Target, fructose-2,6-bisphosphatase from Alphaproteobacteria: MADVTIADHASPAARTGIITLARHGEPALSRKVRLNAPEYGAWWARYEVGGLKDGQSPPDGLIQIARDADVIIASTRRRAIETANAVVAGKAYAADEAFIEAPLPPPPWPTWIRMSPKRLGFFARFWWWFFDHHGGQETRAQAEVRADQVADRLIALADQGQDVLVLAHGFFNWMIARSLKRRGLTKLLDQGHGYWSLKRFRRT

Starting nanobody, numbered sequentially along the chain: QLQLVESGGGLVQAGGSMRLSCAASRNIDDYGMGWHRQAPGKQRELVAKIFLVFTKYADSVKGRFTISRDNTKNTVYLQMNSLKVEDTAVYYCAALDLPTLDSYWGQGTQVTVSS

A model of the two together, with the target as the first chain:
Amino acid sequence: MADVTIADHASPAARTGIITLARHGEPALSRKVRLNAPEYGAWWARYEVGGLKDGQSPPDGLIQIARDADVIIASTRRRAIETANAVVAGKAYAADEAFIEAPLPPPPWPTWIRMSPKRLGFFARFWWWFFDHHGGQETRAQAEVRADQVADRLIALADQGQDVLVLAHGFFNWMIARSLKRRGLTKLLDQGHGYWSLKRFRRT
Amino acid sequence: QLQLVESGGGLVQAGGSMRLSCAASRNIDDYGMGWHRQAPGKQRELVAKIFLVFTKYADSVKGRFTISRDNTKNTVYLQMNSLKVEDTAVYYCAALDLPTLDSYWGQGTQVTVSS
């Protein structure tokens, strides 16, 4: 067949970009304590303003994704900014509060129940999600709207052919990912929920 | 994959009582369970939720409806007393997997309250 059929002029630049959602590195605030629910509230408030533990290096794969990204966005939380500074090697990024973590009010439990911040955080998130326990903060429904709005922004960038890297938080990244999947994007990679972990998506 | 099957719906007169059942295809100990309903032309709304001993009810059903679970039968119940015409809806059983936050829904059962 003559090369004239290639002249159907399907756009060779119609490639969609890849959306990468990365969780921040390990925070400095110690989890080696046992707390009741009110004490967890105070602990979480410190966590939310805290930075990363010293002496960490980002995974090489994340560094390479940052090098290749056309757009880099970080949450405005200190732990996400410090993650971005470690990953982007001087490359420009935007800090955007639309990407902050969903709030985590302490569960409404008696004060004699004590456990680690990891376990309390798990149950606090379950109460927030399942029982709509928002304590006057952002609700699940409001966070779902925020996740949908963020997902639409990321898709618009990807549809323009831009590779996008988000450096943000575990649970809100999961909500964004959930929204991307509902919009038909294909998951290319999911490294779970650990610090520095990645989820990657593309429109097919 | 968790499957949920509702039963017990039907026609009932206002002021009457009805009990809905939701049979799960596996153990439900680690699930948040609940009932939602959708009246014609309205959005689906929460009726009641249960996890362990903790419950939550919509304001419109407090004092009239009781959610309960029998883990040995993998079944969740909704006891509906003092029924009103406004309670007419399709009632859906829902489950939330605690570790993953995956949601599962039944196909629904019709409850019709006649005056």

All structures and binding effects described here are predicted by computation rather than measured in a laboratory.

Q: The first round changes the binder's Phe54 to Met. This CDR2 ring rests against the target's Trp127 and Phe131. What happens when a flexible nonpolar chain takes its place?

A: Predicted affinity falls sharply, and the variant cannot be placed on the target with confidence. A likely reason is that Met lacks the flat, rigid face that Phe offers its aromatic neighbours. The starting design remains the incumbent, the best design so far and the basis for the next edit.

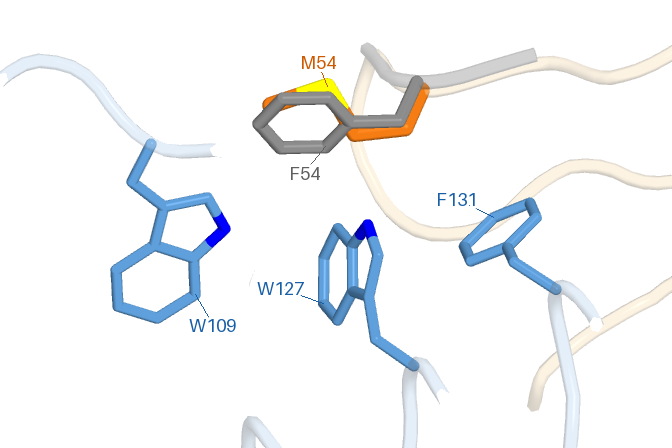
Phe54 to Met, with the old side chain in gray, the new one in orange and the target's Trp109, Trp127 and Phe131 in blue. These views use one predicted model apiece and draw its polar contacts as dashes; a bond that most other predictions lack is treated as absent in the text.

Q: The binder's Ile50, also in CDR2, only grazes the target's Phe130. What does Ile50 to Tyr do?

A: It is predicted to destabilize the complex severely, leaving no reliable binding arrangement. So faint a contact does not explain the loss. Ile50 may instead support the strand that carries the binder's Lys49 and Phe51.

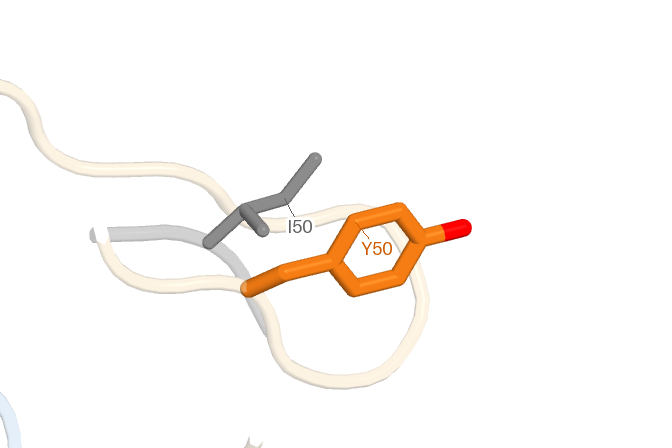
Ile50 to Tyr, with no target residue near enough to be shown.

Q: In CDR1, the binder's Gly32 lies just within reach of the target's Phe126 and Phe130. How does Gly32 to Ile fare?

A: Computed binding goes down steeply, and the nanobody's position becomes uncertain. Glycine has no side chain, so it probably leaves room for the target's rings, which a bulky Ile would crowd.

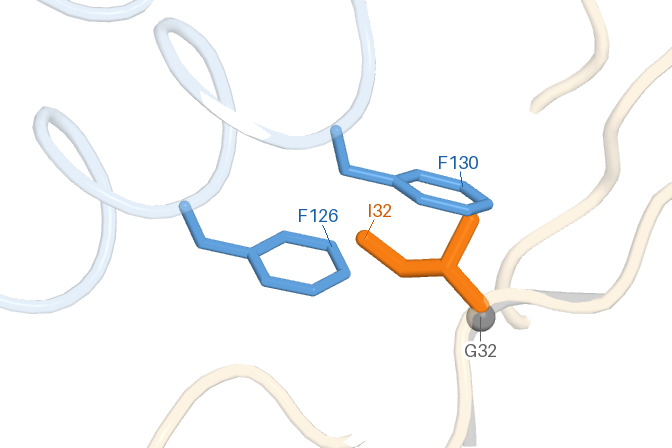
Gly32 to Ile, overlaid on the earlier design's pose beside the target's Phe126 and Phe130.

Q: The binder's Leu101, in CDR3, nestles among the target's Trp129, Phe171 and Trp174. What follows from Leu101 to Met?

A: Predicted affinity is essentially unchanged, and the incumbent keeps Leu. Met reaches the same target residues, presumably because it is similar in size, nonpolar and flexible enough to follow the same surface.

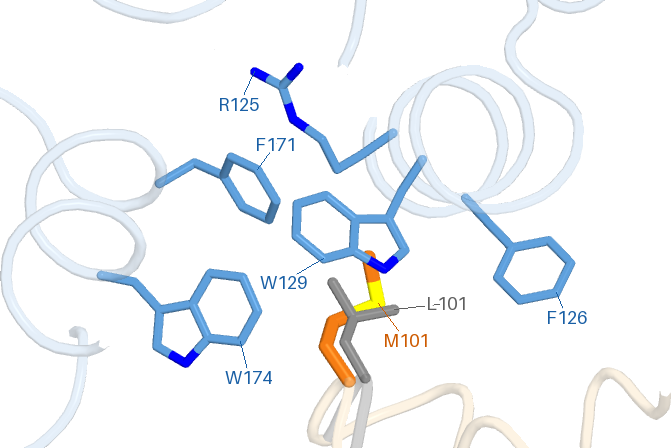
Leu101 to Met among the target's Arg125, Phe126, Trp129, Phe171 and Trp174.

Q: Changing the binder's Gly32 to Ala adds a methyl group where the glycine skims the target's Phe126 and Phe130. What is the effect?

A: The variant is predicted to bind far more weakly, with no dependable placement on the target. Since even a methyl is costly, the space may be very tight, or the binder may need a backbone shape that only glycine adopts easily.

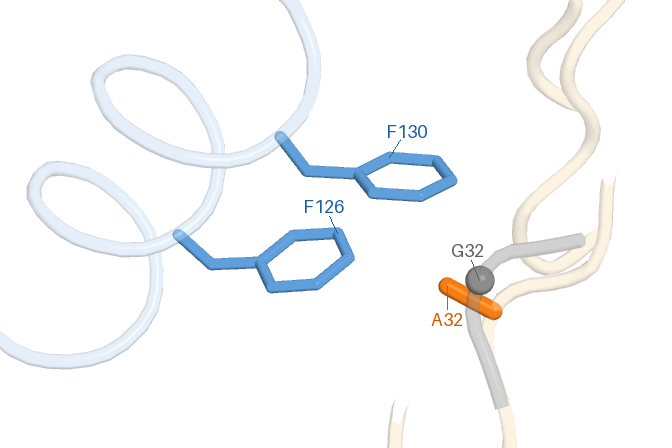
Gly32 to Ala next to the target's Phe126 and Phe130.

Q: The binder's Thr100, in CDR3, brushes the target's Trp174. What comes of Thr100 to Trp, which puts a large aromatic group there?

A: Computed binding drops a long way, and no trustworthy model of the complex emerges. The indole may be too large for this part of the loop, disturbing the way the binder's nearby Leu98 and Leu101 meet the target.

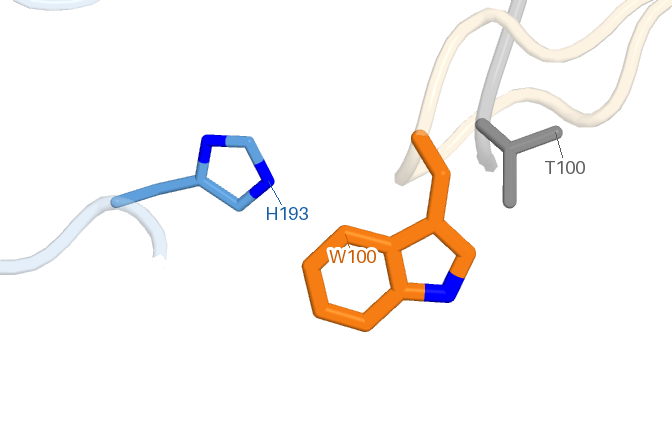
Thr100 to Trp, shown with the target's His193.

Q: This round changes the binder's Leu101 to Asp, at the site bordered by the target's Trp129, Phe171 and Trp174. How does the complex respond?

A: The edit is predicted to destabilize it greatly, and the binder no longer settles into a clear position. Burying a carboxylate among aromatic rings means stripping away its water with little in return. That probably explains why Met is tolerated here and Asp is not.

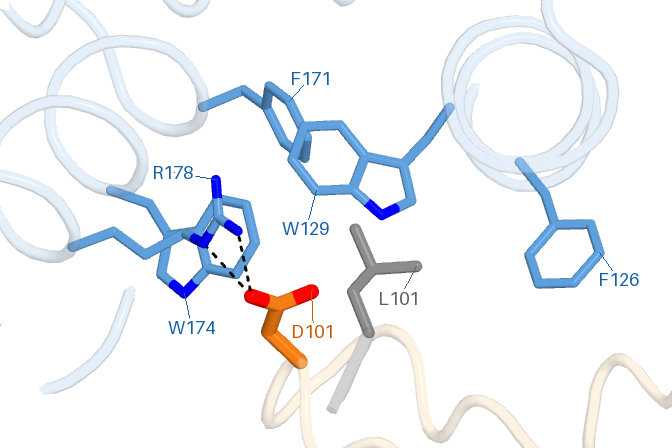
Leu101 to Asp with the target's Phe126, Trp129, Phe171, Trp174 and Arg178.

Q: The binder's Phe51, in CDR2, sits in a cluster formed by the target's Phe126, Trp127, Phe130 and Phe131. What does Phe51 to Trp bring?

A: A large fall in predicted affinity follows, and the bound arrangement is too uncertain to read contacts from. Aromatic character alone seems insufficient. The cluster probably fits a phenyl ring closely and cannot make room for the wider indole.

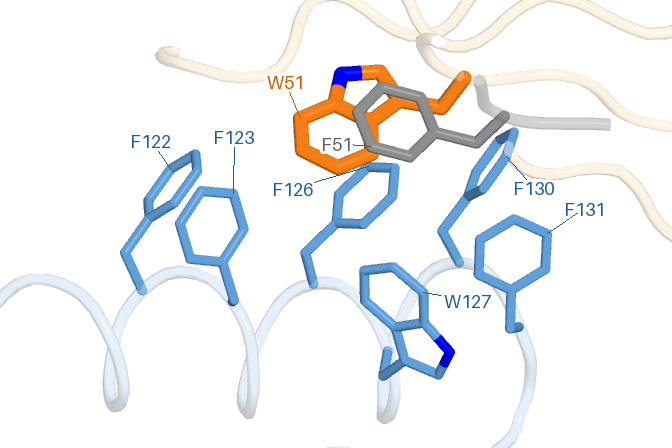
Phe51 to Trp amid the target's Phe122, Phe123, Phe126, Trp127, Phe130 and Phe131.

Q: The binder's Lys49, in CDR2, lies along the target's Phe130 and donates a hydrogen bond to its backbone. What happens with Lys49 to Arg, which keeps the positive charge?

A: The nanobody is predicted to bind much more weakly and has no well-defined seat on the target. Geometry likely matters here, since the longer Arg, with its broad, flat tip, may be unable to reach the backbone oxygen while also lying against the ring.

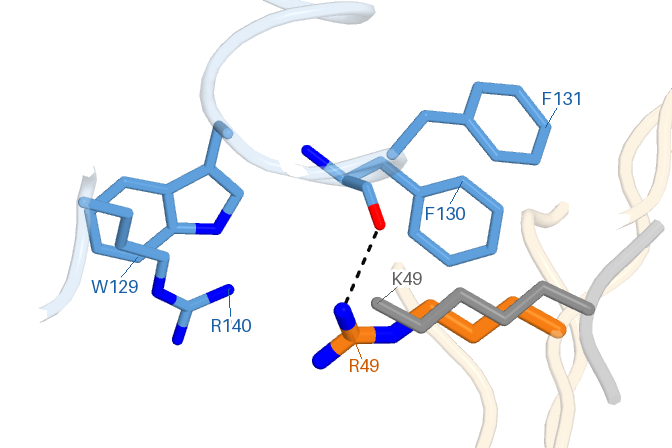
Lys49 to Arg near the target's Trp129, Phe130, Phe131 and Arg140.

Q: The binder's Gly32 to Val puts a short, branched side chain at the point of light contact with the target's Phe126 and Phe130. Which way does computed binding move?

A: It goes far down, and the modelled complex is again unreliable. Ala, Val and Ile all share this result, which suggests that the trouble comes from having any side chain at this position.

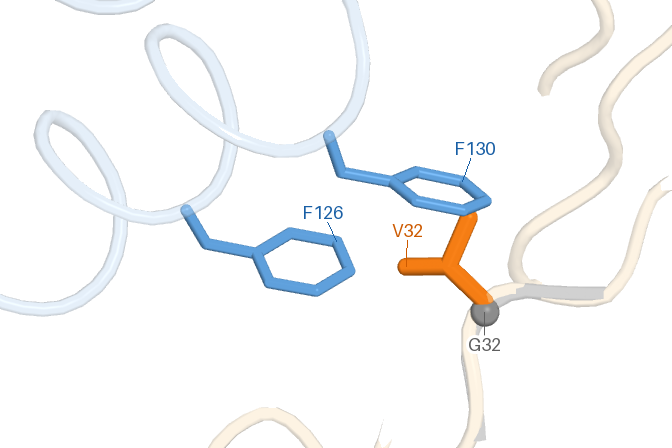
Gly32 to Val, superimposed on the earlier design's pose with the target's Phe126 and Phe130.

Q: The binder's Ile50 makes only glancing contact with the target's Phe130. What about Ile50 to Thr, which is similarly branched but smaller and more polar?

A: Predicted affinity falls heavily. The variant can still be placed on the target, where Thr50 lightly touches the target's Phe130 and Phe131, but these contacts do not account for the drop. As Tyr also fares badly, the binder may need a nonpolar, aliphatic residue here to hold CDR2 in shape.

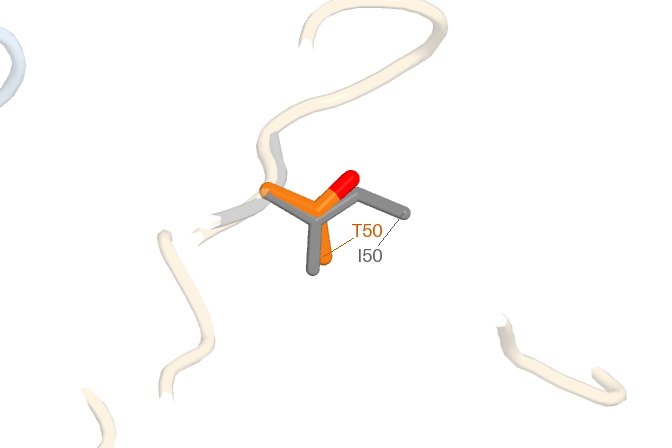
Ile50 to Thr, with no target residue within drawing distance.

Q: The binder's Pro99, in CDR3, has no lasting contact with the target. What is the result of Pro99 to Ala?

A: This edit is predicted to stabilize the complex greatly, and the variant becomes the incumbent. Ala99 just grazes the target's Phe122, which seems too little to explain the gain. Proline restricts the backbone and lacks an amide hydrogen, so replacing it may let the loop present the binder's Leu98 and Leu101 more favorably.

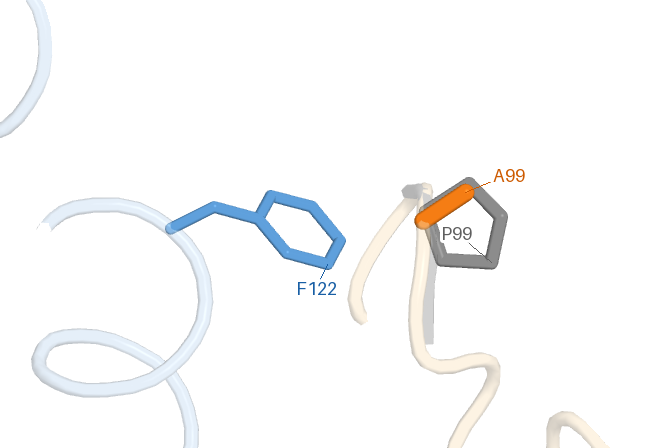
Pro99 to Ala beside the target's Phe122.

Q: With Ala99 in place, the binder's Phe54 lies against the target's Trp109 as well as Trp127 and Phe131. How does Phe54 to Val compare?

A: Computed binding goes down by a wide margin, and no convincing bound arrangement remains. Val is probably too short to span these rings. Together with the Met result, this suggests that the site needs a broad aromatic face beyond simple hydrophobicity.

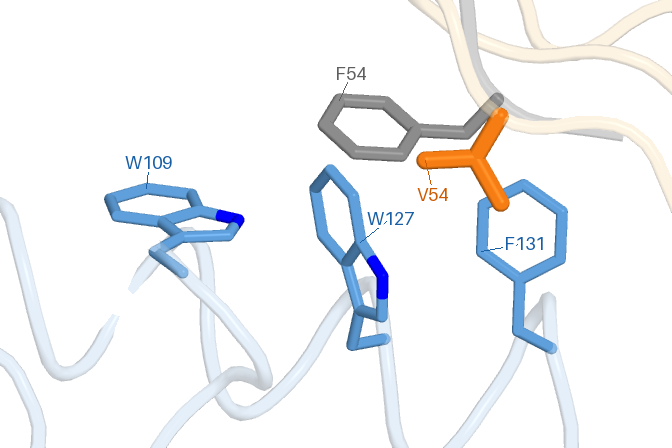
Phe54 to Val, laid over the earlier design's pose with the target's Trp109, Trp127 and Phe131.

Q: The binder's Asp30, in CDR1, does not consistently touch the target. What does Asp30 to Asn do, removing a negative charge while keeping nearly the same shape?

A: Predicted affinity rises, and Asn30 joins Ala99 in the incumbent. Asn30 forms no persistent contact either, so the contacts offer no explanation. An indirect effect on the loop's shape or on longer-range electrostatics is possible.

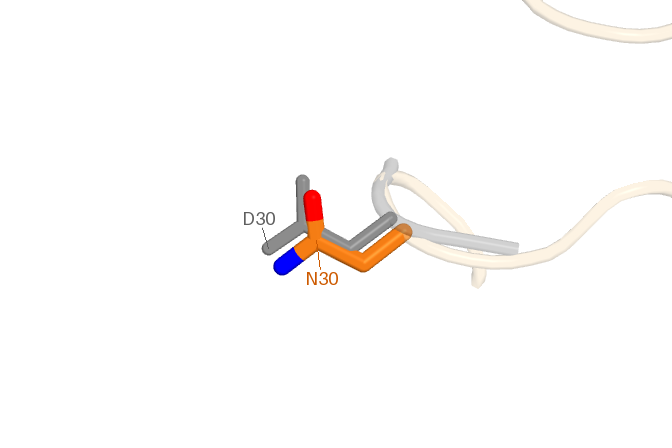
Asp30 to Asn, with no target residue close enough to appear.

Q: The binder's Leu96, in CDR3, presses against the target's Phe126, Trp129 and Phe130. What happens when Leu96 to Val shortens it?

A: The variant is predicted to bind more tightly, so Val96 is carried forward with Asn30 and Ala99. Val96 retains only the contact with the target's Phe130, while the binder's Leu101 now also reaches the target's Phe126. The smaller side chain may relieve crowding and let the loop settle, a reminder to judge an edit by its neighbours' contacts as well as its own.

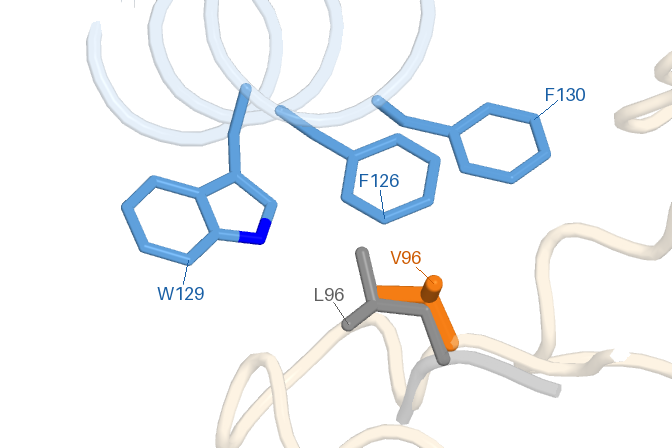
Leu96 to Val with the target's Phe126, Trp129 and Phe130.

Q: In this incumbent, the binder's Phe51 is still surrounded by the target's Phe126, Trp127, Phe130 and Phe131. Where does Phe51 to Arg lead?

A: It is predicted to destabilize the complex strongly, and the binder's placement becomes doubtful. Arg can stack on aromatic rings, but here it would probably bury a charge in a nonpolar hollow. Like Trp, it also departs from the size and shape of Phe.

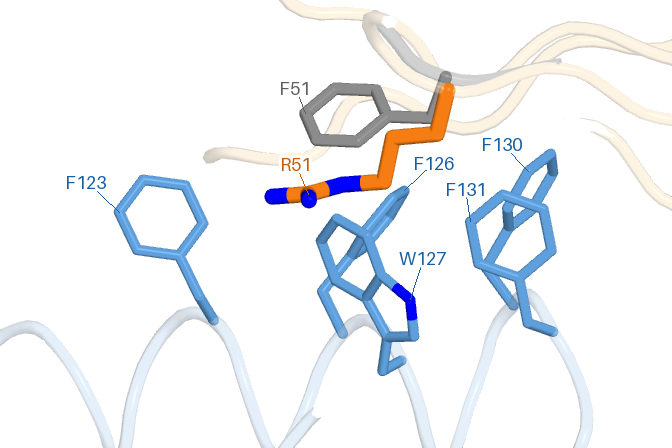
Phe51 to Arg, set onto the earlier design's pose among the target's Phe123, Phe126, Trp127, Phe130 and Phe131.

Q: The binder's Leu101 now meets the target's Phe126, Trp129, Phe171 and Trp174. What is the effect of Leu101 to Ile, which moves the branch closer to the backbone?

A: Computed binding goes down, and the incumbent stands. Ile101 keeps the target's Phe126, Trp129 and Trp174 but loses Phe171. The site seems to favor a nonpolar chain that carries its bulk farther out, as both Leu and Met do.

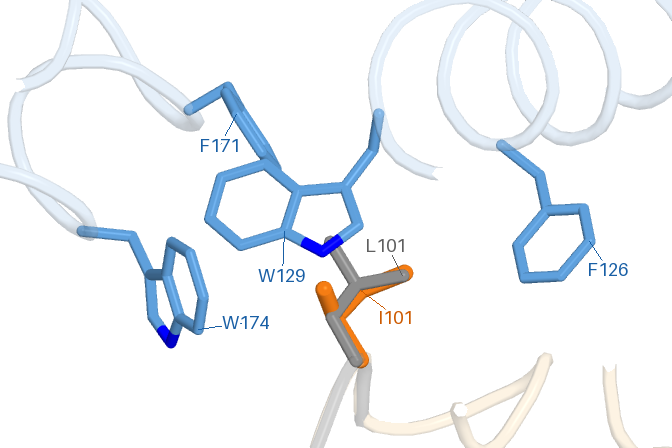
Leu101 to Ile among the target's Phe126, Trp129, Phe171 and Trp174.

The best design overall combines Asp30 to Asn, Leu96 to Val and Pro99 to Ala. Its interface is modelled with confidence, and it is predicted to bind far more tightly than the starting nanobody.

Its sequence: QLQLVESGGGLVQAGGSMRLSCAASRNIDNYGMGWHRQAPGKQRELVAKIFLVFTKYADSVKGRFTISRDNTKNTVYLQMNSLKVEDTAVYYCAAVDLATLDSYWGQGTQVTVSS

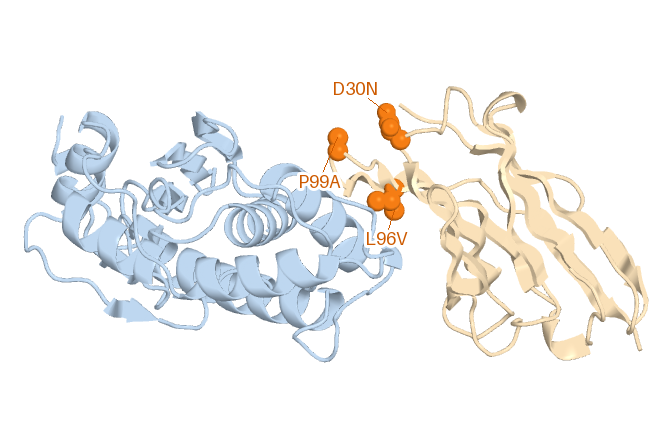
The whole final complex, with the target in pale blue, the binder in pale orange and the side chains that differ from the start as orange spheres.

This target presents a largely helical patch rich in Phe and Trp, and the predictions favor a binder that meets it with closely sized nonpolar side chains. In CDR2, that means Phe51 among the target's Phe126, Trp127, Phe130 and Phe131, and Phe54 against the target's Trp109, Trp127 and Phe131. The binder's Lys49 and Lys56 lie along the target's Phe130 and Phe131, respectively, and form hydrogen bonds to their backbones, though no edit tests Lys56.

CDR3 supplies aliphatic side chains. The predictions favor a compact Val96 against the target's Phe130, and Leu101 against the target's Phe126, Trp129, Phe171 and Trp174, with Met101 an even trade in the starting design. The binder's Leu98, also untested, covers the target's Phe122, Phe123 and Phe126. At binder positions with little or no direct contact, the preferred residues are Asn30, Gly32, Ile50 and Ala99.

The predictions argue against a charge at binder position 51 or 101, a side chain at 32, Trp at 51 or 100, Pro at 99, and loss of the ring at 54. They also call for care with edits that look conservative, since both Lys49 to Arg and Leu101 to Ile lower computed binding.